# Nanobody contacts on a Sphingomonas DUF1036 protein

A binder at this site has to cover exposed hydrophobic side chains while accommodating the histidine, acids and lysines that lie beside them. Burying the first group is generally favorable, but burying the second costs energy unless polar partners replace the lost water. The target is a DUF1036 domain-containing protein from Sphingomonas, and the binder is a nanobody. Every structure and verdict here comes from computation, and none from measurement.

Target sequence: MRRVLTLAALSALGACNNSQPQQSQQPAIKVRSEEQKQLHQLDAFNLAIGLKHAIYDAGYTCKRITDAGFVGTWKNNEMWMAHCVYEKAPAVDWAIFAGPDGSAQVRNCKDITPESGLPACKIAQRPKGSFTDFK

Starting nanobody: QVQLVESGGGLVQAGDSLRLSCAASGLMSRLPYVGWFRQAPGREREFVASIRSNGKKNYGTDSVKGRFAISRDNAKNTMYLQMNSLKPEDTAVYYCAATKSDSAFAVYDYWGQGTQVTVSS

The two are predicted to dock like this:
């Protein structure tokens, strides 16, 4: 039946290519990358430097980090939090998502709602040492 | 790798100016972040200023931003910190630092030995 070649091709195209989310969702790295691992090895002083750079690269400011640490994982990203104090503005808690490639996405913790599915902005692990303290 | 050498420190009076220099052993233009830190006696090392390869600057506090100016001269492989209206509170060892990483989480990989700045009242 010529109907099988014609109709099957149309149905097969629709069924086979109805959505290719798997190619757009290539398997994420399930193992912590070297870039992500580096952050876990930093003391408080150096972690604050790295997180501050990420905040600035995202277009925000952070004058002094007085508290920071690892929050948890979300997909193949690792979530960090930094408490930033400013001389003339209220303090801000920043959520910093470290990708396995060394990329960063930054959000204000006040914008992370329970509905987001993201981890709450609560530090689970702090680095060794003290953060820089300057008045 | 990259070696950093500070110069220009010294003993000055309150209200004076100093310019610190940081010479790099490689091409300054290939360093995504270069910056100054300081450590006062009995205090932890603190961030003073940084400058990106694209010229964007950051300062640690508003009092530093109003008095200090960071710059880089890629042709001379040198970074500068112009310090004006110096106060006794600015007394510290000043360190230059640089990173070769363009990761968003770049930490400073290279540090100079430091130069002493002493501001007497």
């Amino acid at each position: 039946m010529r109907r099988v070649l014609t109709l099957a091709a149309l149905s097969a195209l629709g069924a086979c290519n109805n959505s290719q989310p798997q190619q757009s969702q290539q398997p994420a790295i399930k193992v912590r990358s070297e870039e992500q691992k580096q952050l876990h090895q930093l003391d408080a002083f150096n972690l604050a430097i790295g997180l501050k750079h990420a905040i600035y690269d995202a277009g925000y400011t952070c004058k002094r980090i007085t508290d920071a640490g690892f929050v948890g994982t979300w997909k193949n990203n690792e979530m960090w939090m930094a408490h930033c104090v400013y001389e003339k503005a209220p303090a801000v808690d920043w959520a910093i998502f470290a990708g396995p490639d060394g990329s960063a996405q930054v959000r204000n913790c006040k914008d992370i709602t329970p509905e987001s599915g993201l981890p709450a902005c609560k530090i689970a692990q702090r680095p060794k040492g003290s953060f820089t303290d300057f008045k | 790798q990259v070696q950093l050498v500070e110069s220009g420190g010294g003993l000055v009076q309150a209200g004076d100016s100093l310019r610190l220099s940081c010479a790099a052993s490689g091409l300054m233009s290939r360093l995504p972040y270069v910056g100054w830190f300081r450590q006062a006696p009995g205090r932890e090392r603190e961030f003073v200023a940084s400058i990106r390869s694209n010229g964007k600057k950051n300062y640690g506090t508003d009092s530093v931003k109003g008095r200090f100016a960071i710059s880089r001269d890629n042709a001379k492989n040198t970074m500068y910190l112009q310090m004006n209206s110096l106060k006794p509170e600015d007394t510290a060892v000043y360190y230059c630092a640089a990173t070769k990483s363009d990761s968003a989480f770049a930490v400073y990989d290279y540090w100079g030995q430091g130069t002493q700045v002493t501001v007497s009242s």

Residues are numbered sequentially along each chain, not by an antibody scheme. In the starting model, the nanobody's CDR3 sets Phe105 into a pocket lined by target Leu39, Leu51, Ala54, Ile96, Ala98, Gly102 and Ala104. Framework residues Phe37, Arg45 and Trp111 cover target Phe45, while Tyr33 in CDR1 and Arg52 in CDR2 both engage target Asp57. All mutations are in the nanobody, and each mutant is built on and compared with the running best.

## The CDR2 edge and the pocket rim

Asn58Ala removes a CDR2 amide that lies against target Tyr56 and hydrogen-bonds to it. The mutation is predicted to be tolerated, and the starting design remains the running best. Ala58 still touches Tyr56, but the pose shifts: nanobody Phe47 now meets that ring, while Phe37 leaves target Phe45 and Ile49. The hydrogen bond seems dispensable, although the rearrangement may mask its loss.

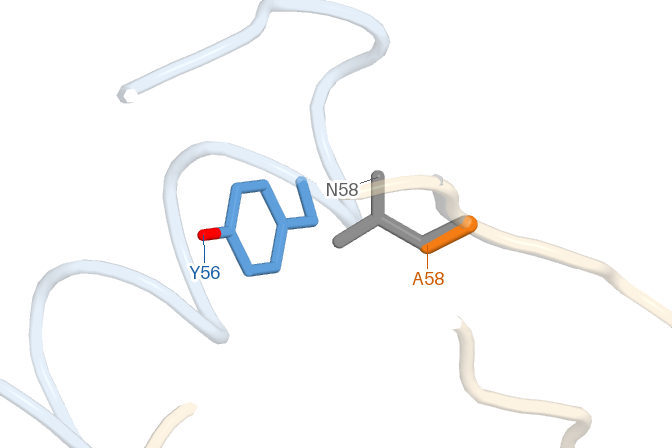
Asn58Ala beside target Tyr56, with the old binder laid onto the new pose; in close-ups the old side chain is gray, the new one orange and the target blue. These views use one predicted model apiece and draw its polar contacts as dashes; only those that persist from model to model count as bonds in the text.

Tyr59Lys/Ala104Phe changes CDR2 and CDR3 together. Tyr59 only grazes target Lys63, whereas Ala104 rests on target Ala54 and makes backbone hydrogen bonds with Ala54 and Gly102. The pair underperforms in silico and is dropped. No reliable binding arrangement emerges. A phenyl ring may crowd the close backbone approach, or the new lysine may repel Lys63, but this mutant cannot separate the two.

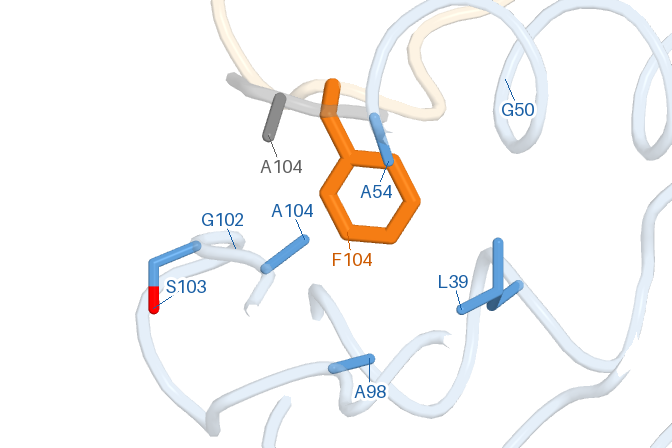
Ala104Phe with target Leu39, Gly50, Ala54, Ala98, Gly102, Ser103 and Ala104.

Tyr59Val alters only the tyrosine at the fringe of target Lys63. The prediction is essentially unchanged, and the mutation is not kept. Val59 makes just a glancing contact with target Tyr56, suggesting that the aromatic ring contributes little at this stage.

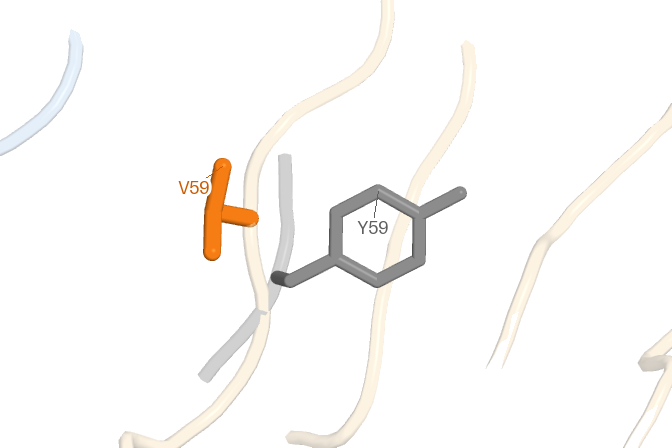
Tyr59Val, with the old binder laid onto the new pose and no target residue near enough to draw.

## The helical face and the surroundings of Tyr56

Val107Tyr enlarges a CDR3 side chain that touches target Leu42. It comes out level with the running best, so valine stays. Tyr107 reaches target Gln38, Leu42 and Asn46 and hydrogen-bonds to Gln38. The pose also moves, giving nanobody Glu44 a salt bridge with target Arg64 but separating Phe37 from target Phe45. The gains and losses may simply cancel.

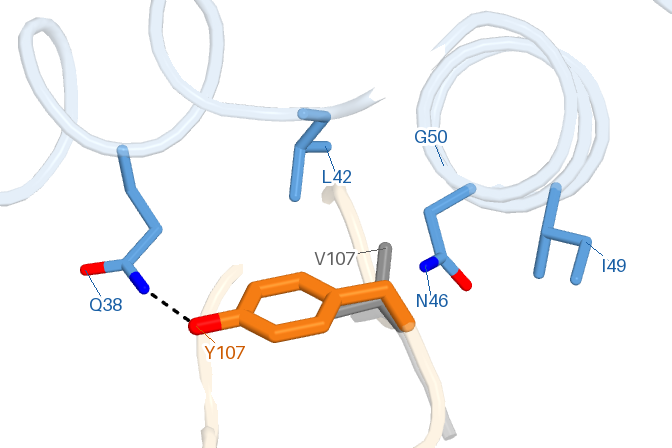
Val107Tyr with target Gln38, Leu42, Asn46, Ile49 and Gly50.

Lys56Ile replaces a CDR2 lysine that brushes target Tyr56. This mutant is predicted to bind better and becomes the running best. Ile56 has no persistent target contact in this model, so direct packing does not explain the gain. Elsewhere, nanobody Asp62 gains a salt bridge to target Lys63 and Phe105 reaches target Gly50, while nanobody Ser103 loses its hydrogen bond to target Gly102. Removing a positive charge from a loop that faces target lysines may help.

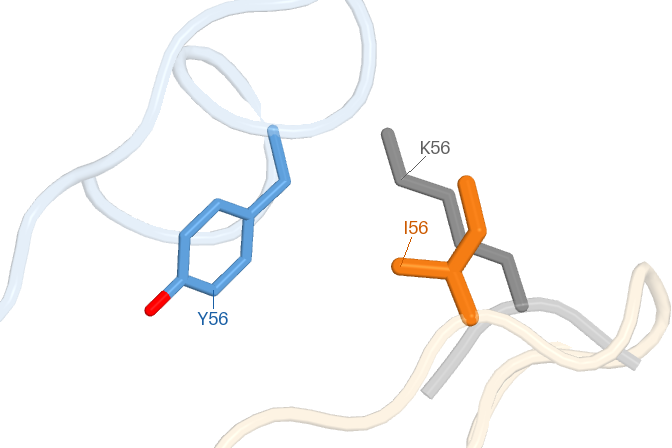
Lys56Ile and target Tyr56.

Val107Ile adds one carbon to a side chain that now lies against target Leu42, Asn46 and Ile49. It comes out ahead in the prediction and is carried forward. Isoleucine touches the same residues, so any benefit presumably comes from filling the space along this helix a little more closely.

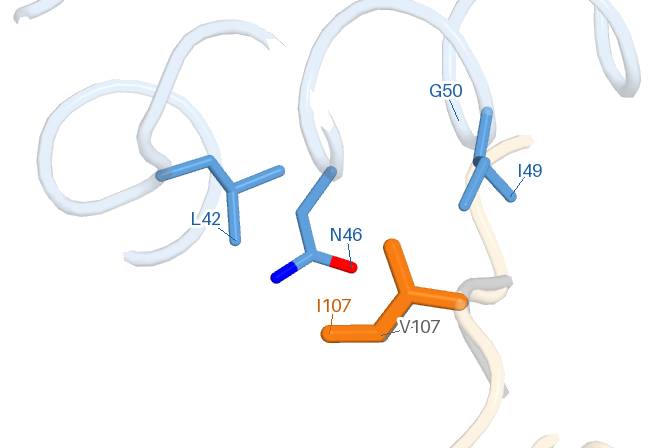
Val107Ile with target Leu42, Asn46, Ile49 and Gly50.

## Around His53 and Lys63

Tyr33Ile/Ala106Ser changes two neighbors of target His53. Tyr33 in CDR1 leans on the histidine and hydrogen-bonds to target Asp57, and Ala106 in CDR3 bonds to the histidine through its backbone. The combination is predicted to be advantageous, and both mutations join the running best. Ile33 keeps the His53 contact but gives up the bond to Asp57. Ser106 retains the backbone bond and adds one from its side chain. A small hydroxyl is a plausible partner for an imidazole ring, but neither mutation is tested alone, so the credit is shared.

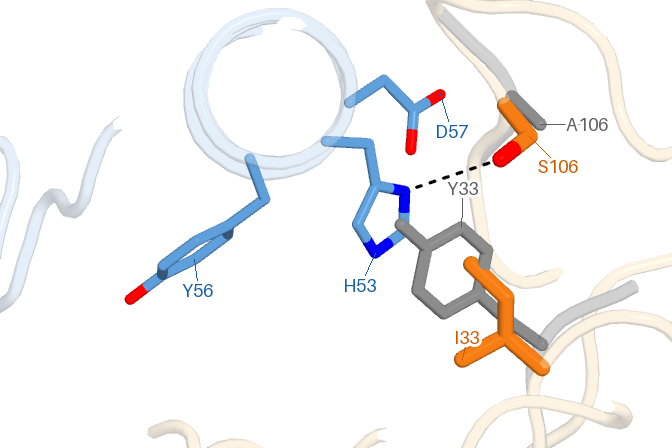
Tyr33Ile/Ala106Ser with target His53, Tyr56 and Asp57.

Tyr59Leu acts on a CDR2 residue whose backbone now hydrogen-bonds to target Lys63. The mutant falls behind in the prediction, and tyrosine is retained. Leu59 makes only marginal contact with Lys63, and nanobody Asp62 loses its backbone bond to target Glu87. Since valine was tolerated earlier, the ring may matter only once this stretch of backbone is engaged, or the two aliphatic shapes may support it differently.

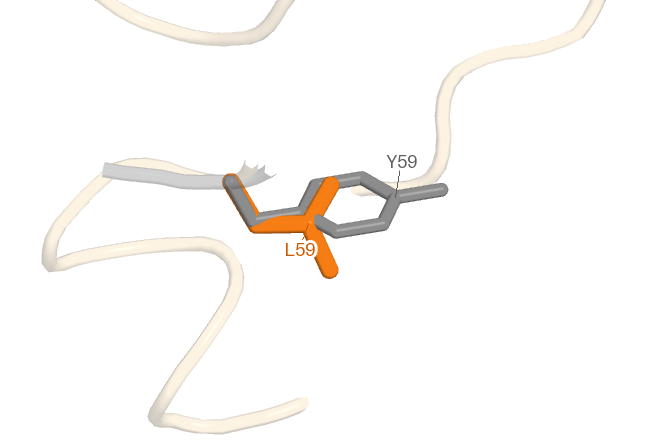
Tyr59Leu, with no target residue close enough to be shown.

Tyr108Phe deletes the hydroxyl from a CDR3 ring that sits against target Ile49 and His53. The mutation is predicted to be severely damaging and is discarded. Phe108 touches the same residues, so the contacts do not account for the size of the loss. The hydroxyl might help hold the loop in shape, but that is conjecture.

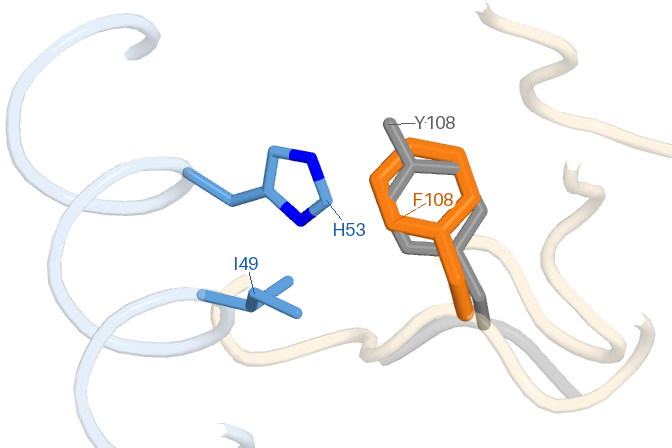
Tyr108Phe with target Ile49 and His53.

Tyr108Arg exchanges that same ring, on target Ile49 and His53, for a flexible, charged side chain. It too underperforms in silico by a wide margin and is not kept. The complex no longer has a dependable predicted geometry. Together with the phenylalanine result, this suggests that the position needs both the ring and its hydroxyl.

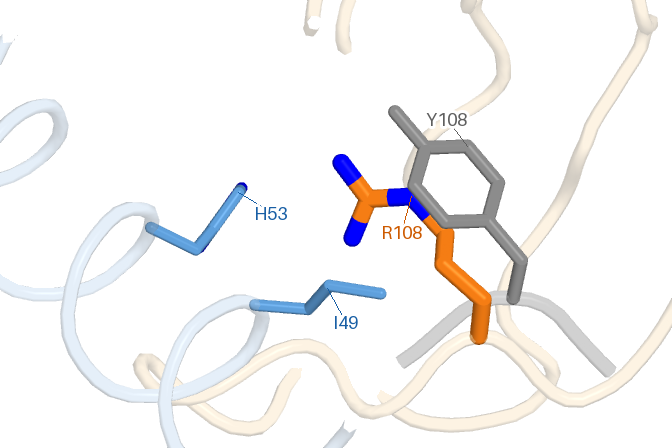
Tyr108Arg with target Ile49 and His53.

Asn58Asp puts a negative charge on a CDR2 residue that by now only skims target Tyr56. The mutant outperforms the running best in silico and takes its place. Asp58 forms salt bridges with target Lys52 and Lys63, while nanobody Asp62 gives up its own bridge to Lys63. Charge complementarity is the likely reason: a carboxylate can pair with both lysines, which neither asparagine nor alanine can do ionically.

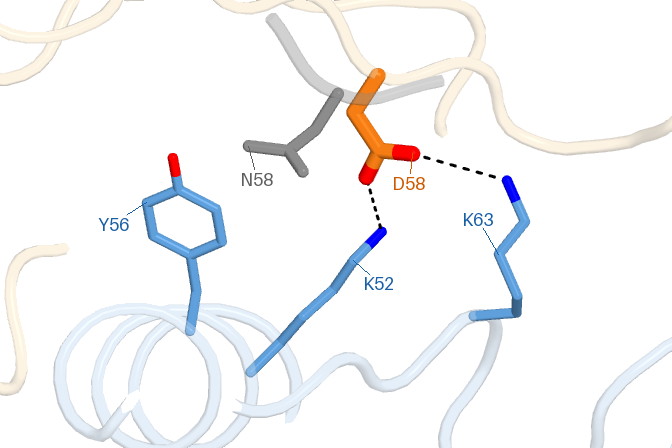
Asn58Asp with target Lys52, Tyr56 and Lys63.

## The CDR3 loop and its pocket

Thr99Asn changes a residue at the base of CDR3 that has only slight contact with target His53. It is predicted to bind much worse, so threonine stays. Asn99 finds no lasting partner on the target, Phe105 loses target Gly102, and nanobody Arg43 loses target Phe134. So large an effect from so peripheral a contact hints that the branched threonine supports the loop's conformation.

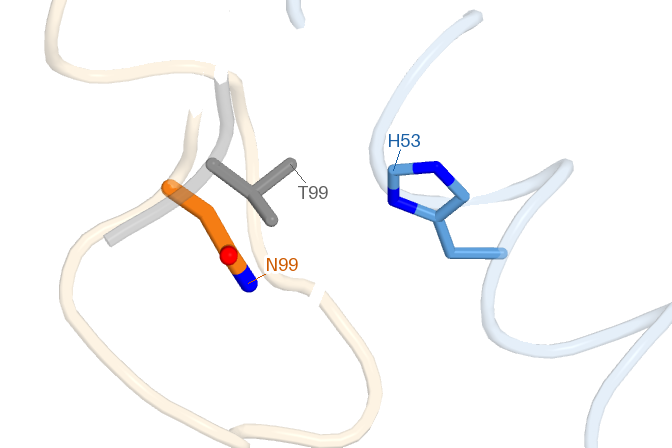
Thr99Asn and target His53.

Ala104Ser/Ser106Gln alters both sides of Phe105. Nanobody Ala104 shares a backbone hydrogen bond with target Ala54, and Ser106 bonds to target His53 through both backbone and side chain. The pair comes out far behind in the prediction and is set aside. In a shifted pose, Ser104 bonds to target Gly102 in place of Ala54 and touches target Ser103. Gln106 still hydrogen-bonds to His53 but loses the backbone bond, and Asp58 parts from target Lys52. The larger side chains may push the loop out of register, though either could be responsible.

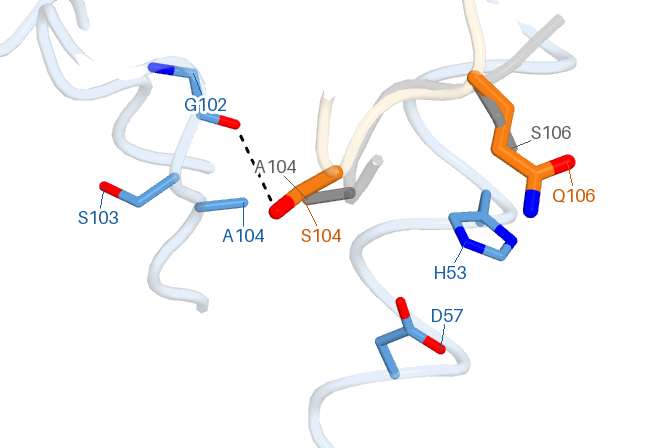
Ala104Ser/Ser106Gln with target His53, Asp57, Gly102, Ser103 and Ala104.

Ile107Val restores the original residue where isoleucine spans target Leu42, Asn46 and Ile49. The reversion is predicted to be tolerated, with no clear change, and the running best keeps isoleucine. Val107 holds Asn46 and Ile49 but misses Leu42, and nanobody Arg43 slips off target Phe134. The earlier advantage of isoleucine therefore looks modest or dependent on the surrounding sequence.

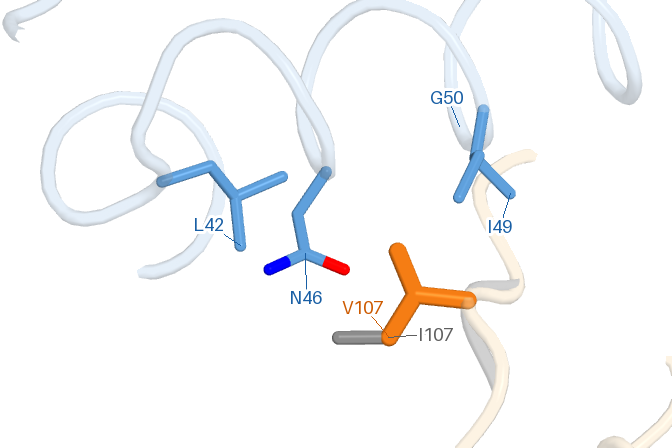
Ile107Val with target Leu42, Asn46, Ile49 and Gly50.

Phe105Met replaces the ring that fills the target's hydrophobic pocket, from Leu39 across to Leu51 and Ile96. Predicted binding is worse, and phenylalanine is retained. Met105 keeps target Leu39, Ala54, Ala98 and Ala104 and picks up Gly50, but loses Leu51, Ile96 and Gly102. Hydrophobicity alone appears insufficient, probably because a slender, flexible chain fills the pocket less completely than a ring.

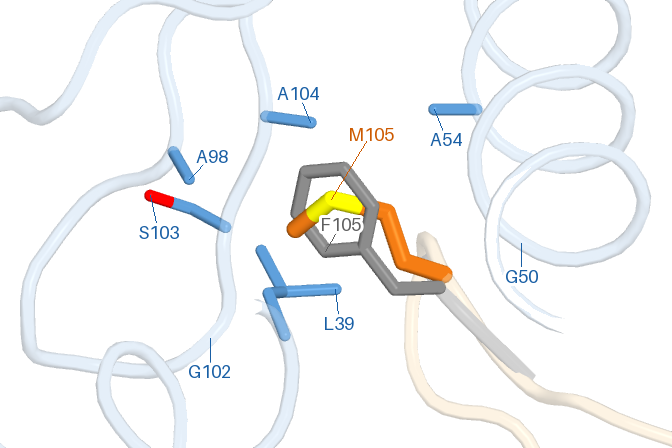
Phe105Met with target Leu39, Gly50, Ala54, Ala98, Gly102, Ser103 and Ala104.

Asp102Gln neutralizes a CDR3 acid on the outskirts of target Asp57. The prediction hardly moves, and the mutation is not adopted. Gln102 makes no consistent target contact, which suggests that any repulsion between the two aspartates is of little consequence.

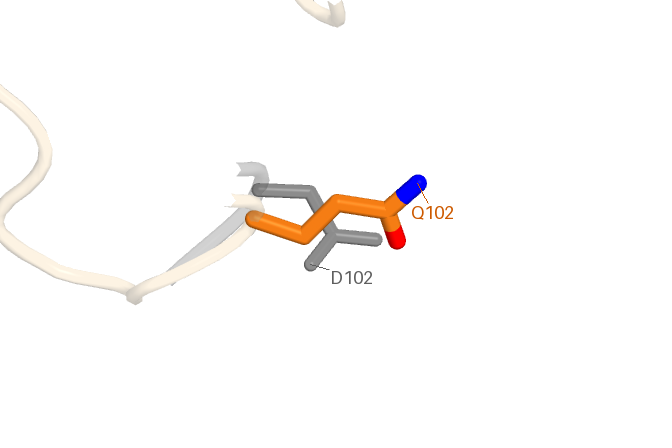
Asp102Gln, with no target residue within drawing range.

Asp58Glu/Phe105Ser lengthens the acid that bridges target Lys52 and Lys63 and swaps the pocket-filling ring for a small polar group. This mutant is predicted to be heavily damaging and is not carried forward. It yields no trustworthy model of the complex. An emptied pocket would fit the methionine result, but the effect of Glu58 is not isolated and remains unknown.

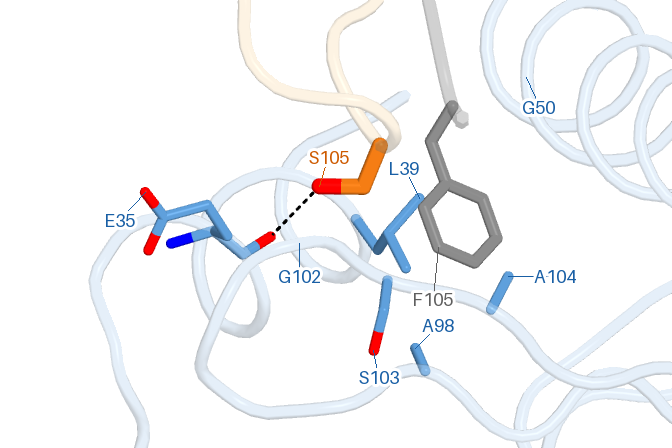
Phe105Ser with target Glu35, Leu39, Gly50, Ala98, Gly102, Ser103 and Ala104.

## The assembled interface

The best design overall is Tyr33Ile/Lys56Ile/Asn58Asp/Ala106Ser/Val107Ile. It is predicted to bind far better than the starting nanobody, and its interface is modelled with confidence.

Final nanobody: QVQLVESGGGLVQAGDSLRLSCAASGLMSRLPIVGWFRQAPGREREFVASIRSNGIKDYGTDSVKGRFAISRDNAKNTMYLQMNSLKPEDTAVYYCAATKSDSAFSIYDYWGQGTQVTVSS

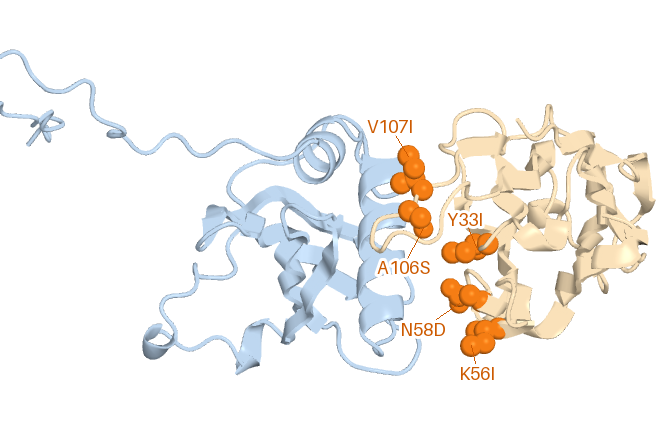
The whole final complex, with the target pale blue, the binder pale orange and the side chains that differ from the start as orange spheres.

## What the target asks of a binder

The predictions favor a hydrophobic core built on CDR3. Nanobody position 105 needs a ring such as phenylalanine to reach target Leu51 and Ile96, and position 108 needs tyrosine over target Ile49 and His53. Isoleucine or valine suits position 107 along the helix. Framework Phe37, Arg45 and Trp111 cover target Phe45 in the final model, although none is tested by mutation.

Around that core, the favored design keeps small residues on either side of Phe105: Ala104 for the backbone bond to target Ala54, and Ser106 for bonds to target His53. The evidence for these, as for Ile33, comes only from paired mutations. In CDR2, the predictions prefer aspartate at 58 between target Lys52 and Lys63, and isoleucine over lysine at 56, where it lies against target Tyr56 in the final model. Nanobody Arg52 keeps its salt bridge to target Asp57 in that model.

The predictions argue against shrinking Phe105, replacing Tyr108 even with phenylalanine, and enlarging both neighbors of Phe105 together. They also disfavor asparagine at 99 and leucine at 59, where the original side chains make little direct contact yet may help position the loops that do.